The starting design is a nanobody that lies against a thioredoxin family protein from Actinomycetes, making contact mainly through CDR2.

Target: MTRQRRQIILLTQADCALCDHAKRVLVRVAADHPLAVEEIGLDTPAGRDLAVRHGVLFAPGVLLDGTPFGYGRLSEKKLRKALTRHAPPRTHE

Starting nanobody: QVQLQESGGGLVQAGGSLRLSCAASGSNLSTSEMGWYRQAPGKQREFVAISGPNLSFSAGSVKGRFTISRDNAKNTVYLQMNSLEPEDTAVYYCNVYSGSRDYWGQGTQVTVSA

In silico complex, binder last:
Amino acid sequence: MTRQRRQIILLTQADCALCDHAKRVLVRVAADHPLAVEEIGLDTPAGRDLAVRHGVLFAPGVLLDGTPFGYGRLSEKKLRKALTRHAPPRTHE
Amino acid sequence: QVQLQESGGGLVQAGGSLRLSCAASGSNLSTSEMGWYRQAPGKQREFVAISGPNLSFSAGSVKGRFTISRDNAKNTVYLQMNSLEPEDTAVYYCNVYSGSRDYWGQGTQVTVSA
Repeated sequence: MTRQRRQIILLTQADCALCDHAKRVLVRVAADHPLAVEEIGLDTPAGRDLAVRHGVLFAPGVLLDGTPFGYGRLSEKKLRKALTRHAPPRTHE
Repeated sequence: QVQLQESGGGLVQAGGSLRLSCAASGSNLSTSEMGWYRQAPGKQREFVAISGPNLSFSAGSVKGRFTISRDNAKNTVYLQMNSLEPEDTAVYYCNVYSGSRDYWGQGTQVTVSA
């Protein structure tokens, strides 16, 4: 049985070097940790709502399994530490 | 020790398409990050796209128009470039990150005319 992939929402904007950095970090981490990544633009209503709801002050924003992980420069080390934590099982699996 | 050979650049009119290829040799790159960067005259080199074994991205400026793909059996990465605009004119460089080192190709010129 394959472990359930952890869910990442990446909130991005145009002309964003830190967003490009975050994408490189996510690609590297995904090689070792199963991730499902959804990119949502901060120029969309959904992206703005998520940024306000989760306190994301500037791009990129990262949500991990529906909770705020951080914003700004994504730390590979911090992300890898968070991904080693045990995820709760889904109730209807 | 890693050698990169880029191909597929050229002159194309706006709205057109090109497919760039980058063949890697000298190491097995199936688990490595492979990507594309570009540099226009007078500008810094900028990220275009990256592919790892399980996840790929394009830069925001080319999202929806450029797609990276890879063929691990051939140690080759591709960049499909659609809906080209004059602003895409640049030298395009292949990159491989392997063994804690970045390796770069020689670059291939892409020129998009109005």

Every structure and binding outcome here is computed, not measured. Numbering runs sequentially along each chain rather than following an antibody scheme.

In CDR2, Ile50, Leu55 and Phe57 cover a largely hydrophobic target patch around Leu26, Val27, Ala30 and Val37, while Asn54 and Ser58 add hydrogen bonds. Glu33 (CDR1) and Tyr97 (CDR3) flank the target's Arg28, and framework Phe47 rests on its Asp20. This design is the first baseline.

The first mutant is Glu33→Leu + Ile50→Thr + Pro53→Arg + Tyr97→Trp. On the target, Glu33 forms a salt bridge with Arg28, Ile50 contacts Arg24 and Val27, Pro53 grazes Ala31, and Tyr97 leans on Arg28. The mutant is predicted to associate far less readily than the baseline. No reliable pose emerges, and the four effects cannot be separated.

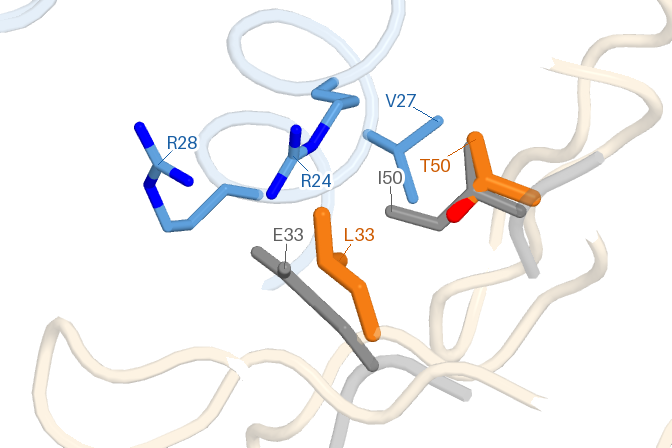
Glu33→Leu and Ile50→Thr near target Arg24, Val27 and Arg28, with old side chains gray, new ones orange and target residues blue. In every panel, a dashed line is a polar contact in that particular model; the text goes by what most predictions agree on, which may be fewer bonds.

Pro53→Gly + Leu55→Ser + Phe57→Glu + Ala59→Trp alters CDR2 alone. Leu55 and Phe57 share the target's Leu26, Val27 and Val37, while Pro53 skims its Ala31 and Ala59 its Asp20 and Lys23. The predicted bond is far weaker. The model cannot place this mutant, plausibly because two polar side chains replace much of the hydrophobic cover.

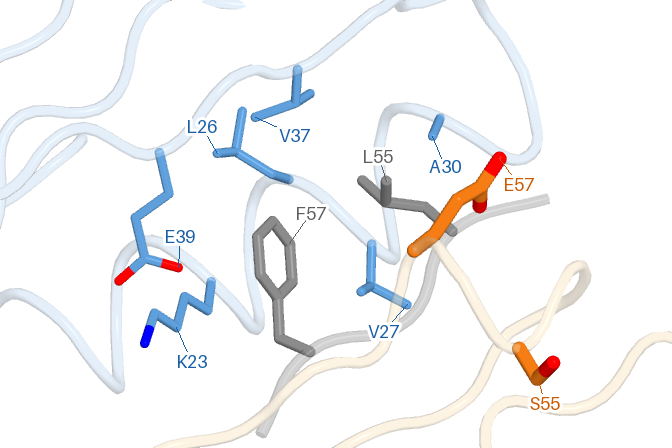
Phe57→Glu and Leu55→Ser, laid onto the earlier pose, near target Leu26, Val27 and Val37.

Pro53→Glu + Tyr97→Leu replaces the proline beside the target's Ala31 and the ring on its Arg28. Against the baseline, this mutant is expected to bind tighter. Leu97 still meets Arg28, Glu53 finds no lasting partner, and Asn54 loses its hydrogen bond to the target's Ala30 backbone. These contacts do not explain the gain. Both mutations enter the baseline.

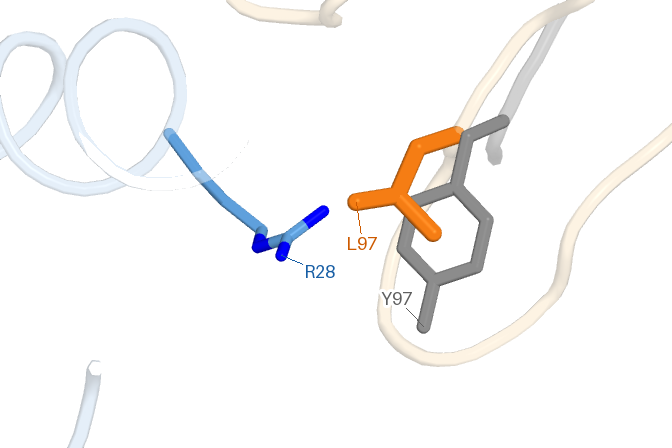
Tyr97→Leu beside target Arg28.

Glu33→Ile removes an acid that now lies against the target's Val27 and Arg28. The mutant is predicted to associate more readily and becomes the baseline. Ile33 keeps both contacts, and its branched hydrocarbon probably suits the valine and the arginine's aliphatic stem better than a carboxylate does.

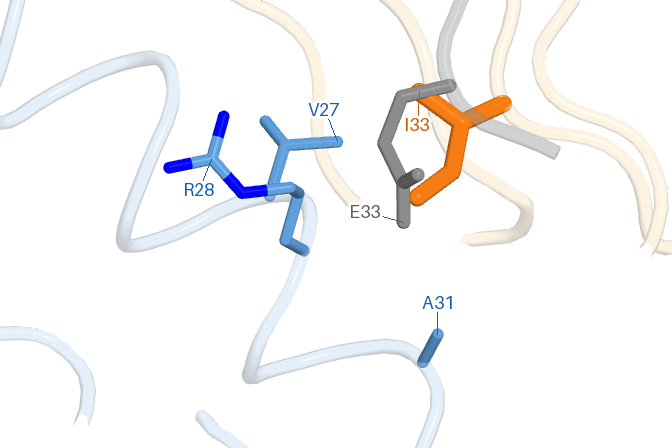
Glu33→Ile near target Val27, Arg28 and Ala31.

Leu55→Asn puts an amide where leucine touches the target's Leu26, Val27, Ala30 and Val37. The modelled bond is about as strong as before, so the baseline stands. Asn55 hydrogen-bonds to the Val27 backbone and the pose shifts. Binder Tyr37 gains a hydrogen bond to target Asp20, while Phe47, Ser58 and Lys63 lose their contacts with target Asp20, Lys23 and Glu39, respectively. Gains and losses seem to cancel.

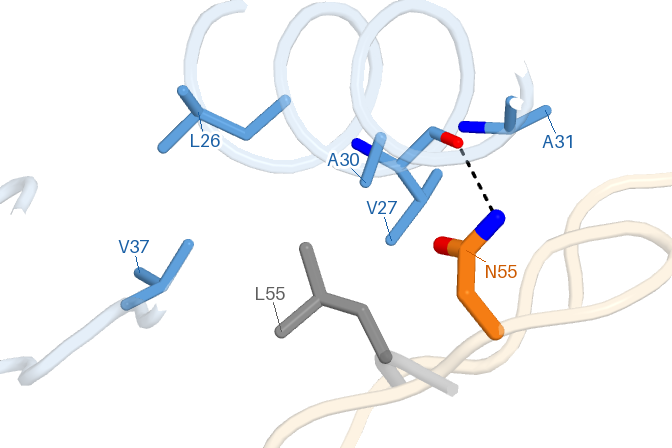
Leu55→Asn near target Leu26, Val27, Ala30 and Val37.

Next comes Ile33→Phe + Ile50→Leu + Ser51→Asp + Ala59→Leu. The isoleucines cover the target's Arg24, Val27 and Arg28, Ser51 brushes its Val27, and Ala59 lies near its Lys23. Predicted binding is far weaker. The nanobody slides toward the target's Pro34 and Leu35, Phe33 misses Arg28, and Leu50 only grazes Val27. The new shapes may fit the helix poorly.

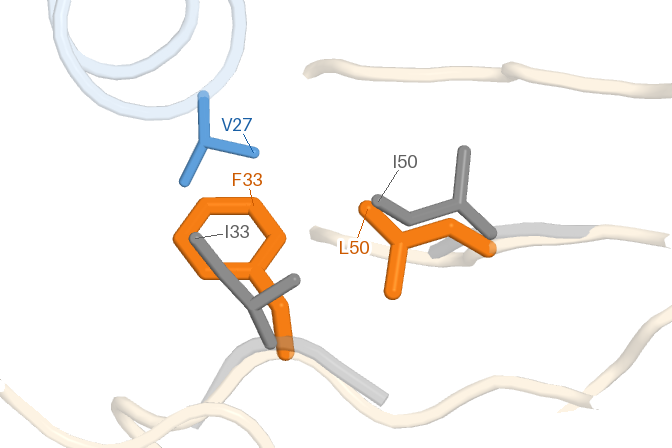
Ile33→Phe and Ile50→Leu by target Val27, with the old binder laid onto the new pose.

Phe57→Trp + Ser58→Glu changes the ring on the target's Lys23, Leu26, Val27 and Val37, and the serine whose backbone hydrogen-bonds to Lys23. The mutant is predicted to associate less readily. Trp57 keeps those contacts and hydrogen-bonds to target Glu39, but Glu58 disengages and Lys63 leaves Glu39. The new bond apparently fails to repay the losses.

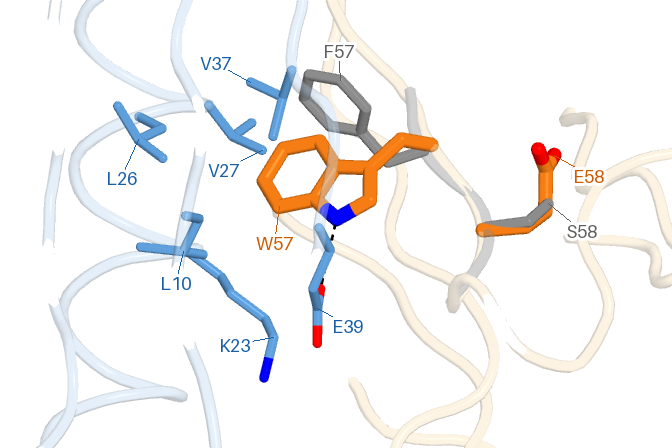
Phe57→Trp and Ser58→Glu near target Lys23, Leu26, Val27 and Glu39, with the old binder laid onto the new pose.

Gly52→Glu + Phe57→Val alters a glycine just touching the target's Val27 and the ring spanning its Lys23 to Val37. The computed bond is far weaker, with no dependable pose. Valine may be too short to fill the ring's place, and glutamate may crowd the loop.

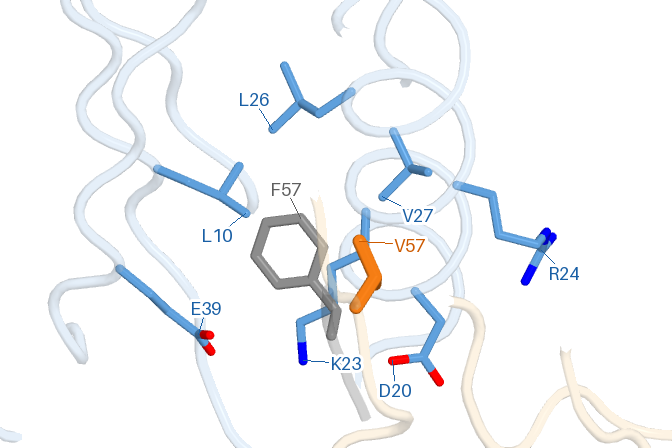
Phe57→Val, laid onto the earlier pose, near target Lys23, Leu26 and Val27.

Ile33→Asn + Leu55→Tyr replaces two aliphatic contacts with the target's Val27. Compared with the baseline, binding is expected to be far weaker. No convincing complex forms. Asparagine gives up nonpolar surface and tyrosine may be too bulky, so either could be responsible.

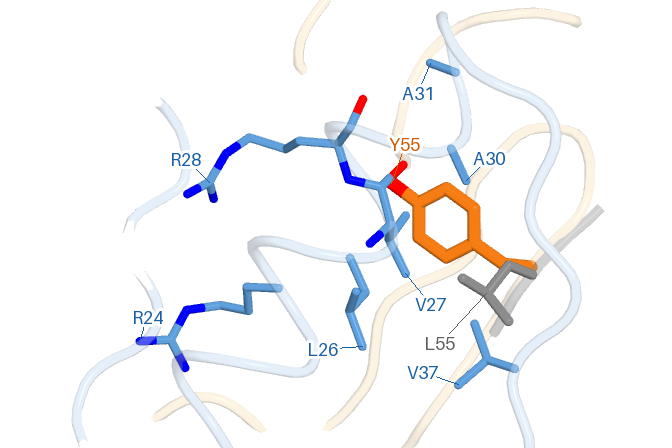
Leu55→Tyr, laid onto the earlier pose, near target Leu26, Val27, Ala30 and Val37.

In Ile33→Leu + Ser51→Val + Phe57→Trp + Ala59→Ile, the outgoing isoleucine and phenylalanine both lie on the target's Val27, while the serine and alanine are marginal contacts. Predicted association falls sharply. In a shifted pose, Trp57 reaches target Leu10 and Glu39, but positions 33, 50 and 57 all leave Val27. The added bulk may pry the nanobody off the helix.

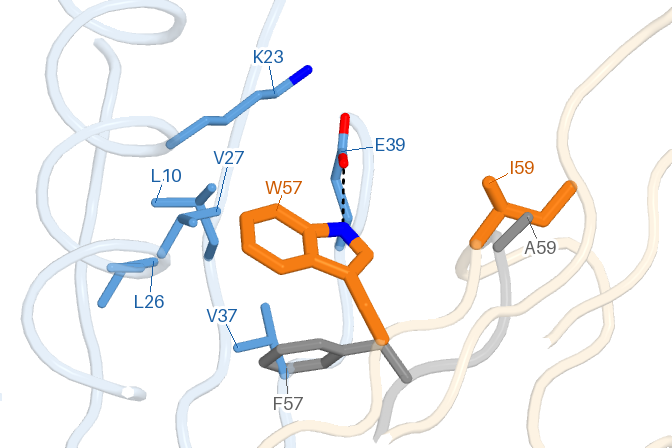
Phe57→Trp and Ala59→Ile near target Leu10, Lys23 and Glu39, with the old binder laid onto the new pose.

Ile50→Leu + Gly52→Val + Leu55→Tyr + Phe57→Asn changes four residues around the target's Val27, of which only glycine touches it lightly. The modelled bond is far weaker. The pose is uncertain, perhaps because so much of the complementary surface changes at once.

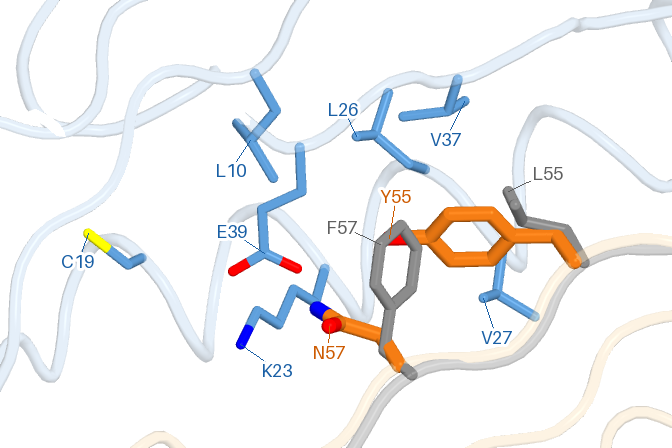
Leu55→Tyr and Phe57→Asn, laid onto the earlier pose, near target Lys23, Leu26, Val27 and Val37.

Ile50→Gln + Ser51→Met + Phe57→Glu + Leu97→Asp replaces two firm contacts with the target's Val27, along with Ser51's faint one and Leu97's now glancing touch on target Arg28. This mutant is expected to bind far more weakly. It has no trustworthy pose. Glu57 would put a charge on hydrophobic surface near the target's acidic Glu39, one likely cost.

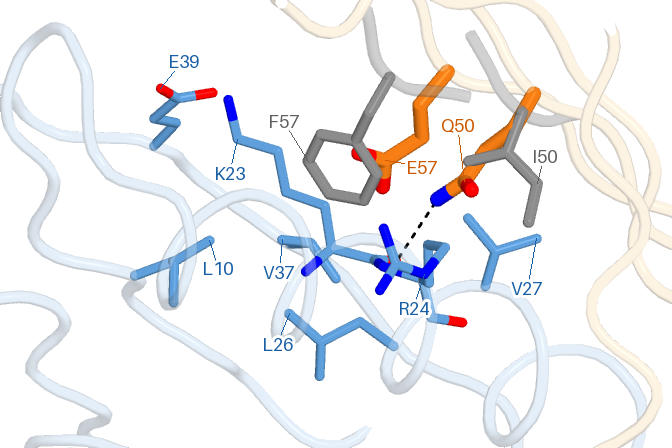
Phe57→Glu and Ile50→Gln near target Arg24, Leu26, Val27 and Glu39.

Gly52→Ser + Ser58→Arg alters the glycine skimming the target's Val27 and the serine bonded to its Lys23. The mutant is predicted to associate far less readily. Both contacts survive, and only Lys63's contact with target Glu39 disappears, which hardly explains so large a drop.

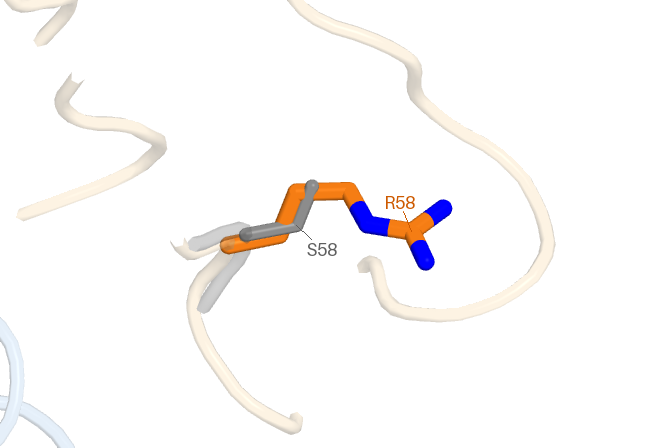
Ser58→Arg, with no target residue close enough to be drawn.

Ser51→Thr adds a methyl group to a residue that just reaches the target's Val27. The predicted bond is about as strong as in the baseline, which is retained. Thr51 touches just as lightly, suggesting room for a small change but little to gain.

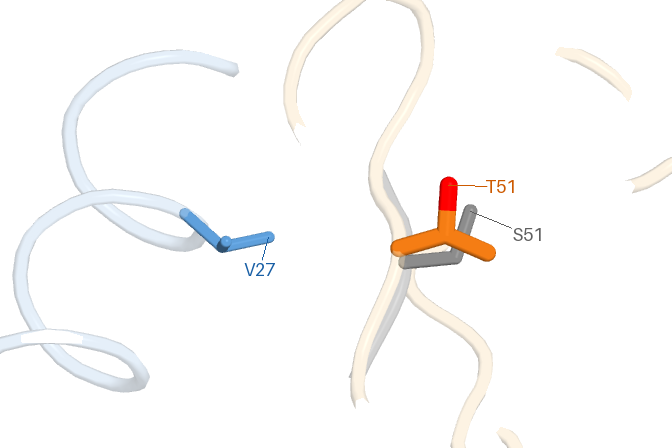
Ser51→Thr beside target Val27.

Leu55→Ile + Leu97→Lys + Ser98→Gln + Ser100→Gly combines a change on the target's hydrophobic patch with three in CDR3, where only Leu97 grazes the target, at Arg28. The mutant is expected to bind tighter, and all four mutations join the baseline. Ile55 holds target Val27, Ala30 and Val37 but leaves Leu26, and the new CDR3 residues make no steady contact. The source of the gain is unclear.

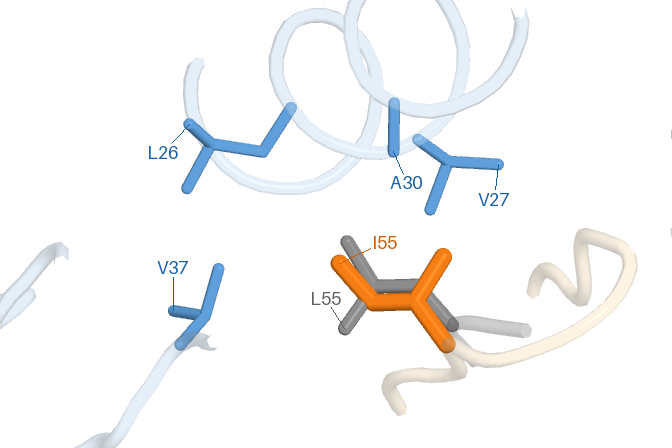
Leu55→Ile near target Leu26, Val27, Ala30 and Val37.

Ile55→Val + Phe57→Tyr alters the pair that covers the target's Lys23, Leu26, Val27, Ala30 and Val37. Predicted association is far poorer. Val55 retains only Val27, and Tyr57 loses Leu26, so thinner coverage of the patch is the likely cause.

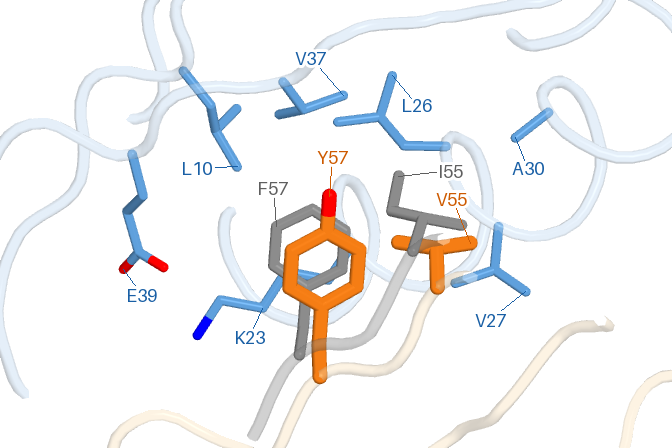
Phe57→Tyr and Ile55→Val near target Leu26, Val27, Ala30 and Val37.

Phe57→Trp, on its own, enlarges the ring on the target's Lys23, Leu26, Val27 and Val37. The computed bond is far weaker. Trp57 adds target Leu10 and a hydrogen bond to Glu39, but Ile55 loses Ala30 and Lys63 loses Glu39. The larger ring seems to gain contacts at its neighbours' expense.

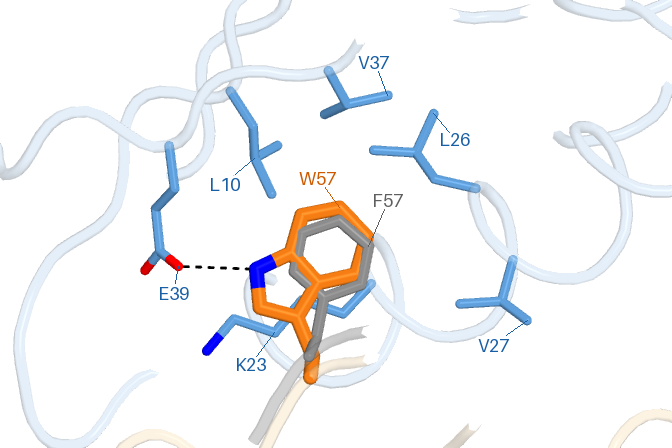
Phe57→Trp near target Leu10, Lys23, Leu26, Val27, Val37 and Glu39.

The best design overall carries Glu33→Ile + Pro53→Glu + Leu55→Ile + Tyr97→Lys + Ser98→Gln + Ser100→Gly. It is predicted to bind far better than the start, with a confidently modelled interface.

Final nanobody: QVQLQESGGGLVQAGGSLRLSCAASGSNLSTSIMGWYRQAPGKQREFVAISGENISFSAGSVKGRFTISRDNAKNTVYLQMNSLEPEDTAVYYCNVKQGGRDYWGQGTQVTVSA

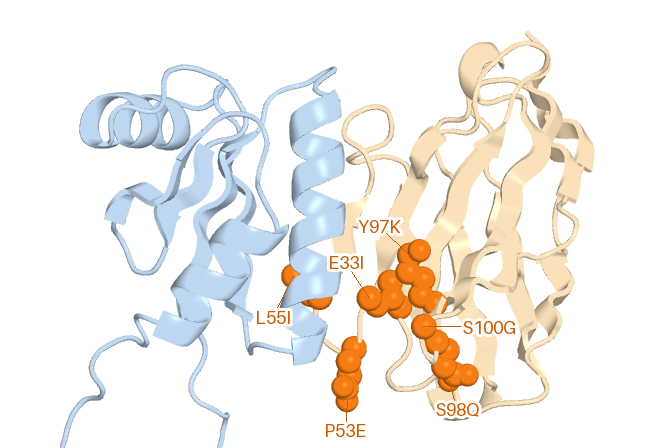
The final complex, with the target pale blue, the binder pale orange and side chains that differ from the start as orange spheres.

The predictions favor a close-fitting hydrophobic surface centred on the target's Val27, built from the binder's Ile33, Ile50, Ile55 and Phe57. Position 33 prefers isoleucine to glutamate, even beside target Arg28. Position 55 does well with isoleucine or leucine and tolerates asparagine in a shifted pose. Every mutant replacing Ile50 or Phe57 fares worse, though only Phe57→Trp is tested alone.

Around this core, binder Phe47 rests on target Asp20 and Arg24, the backbones of Ser58 and Gly60 hydrogen-bond to target Lys23 and Asp20, respectively, and Lys63 forms a salt bridge with target Glu39. Positions 53 and 97 accept charged residues that make no steady contact. The predictions argue against tryptophan at 57 and, less firmly because the mutations come in combinations, against small or polar residues there, aromatics at 33 or 55, and larger side chains at 52, 58 or 59.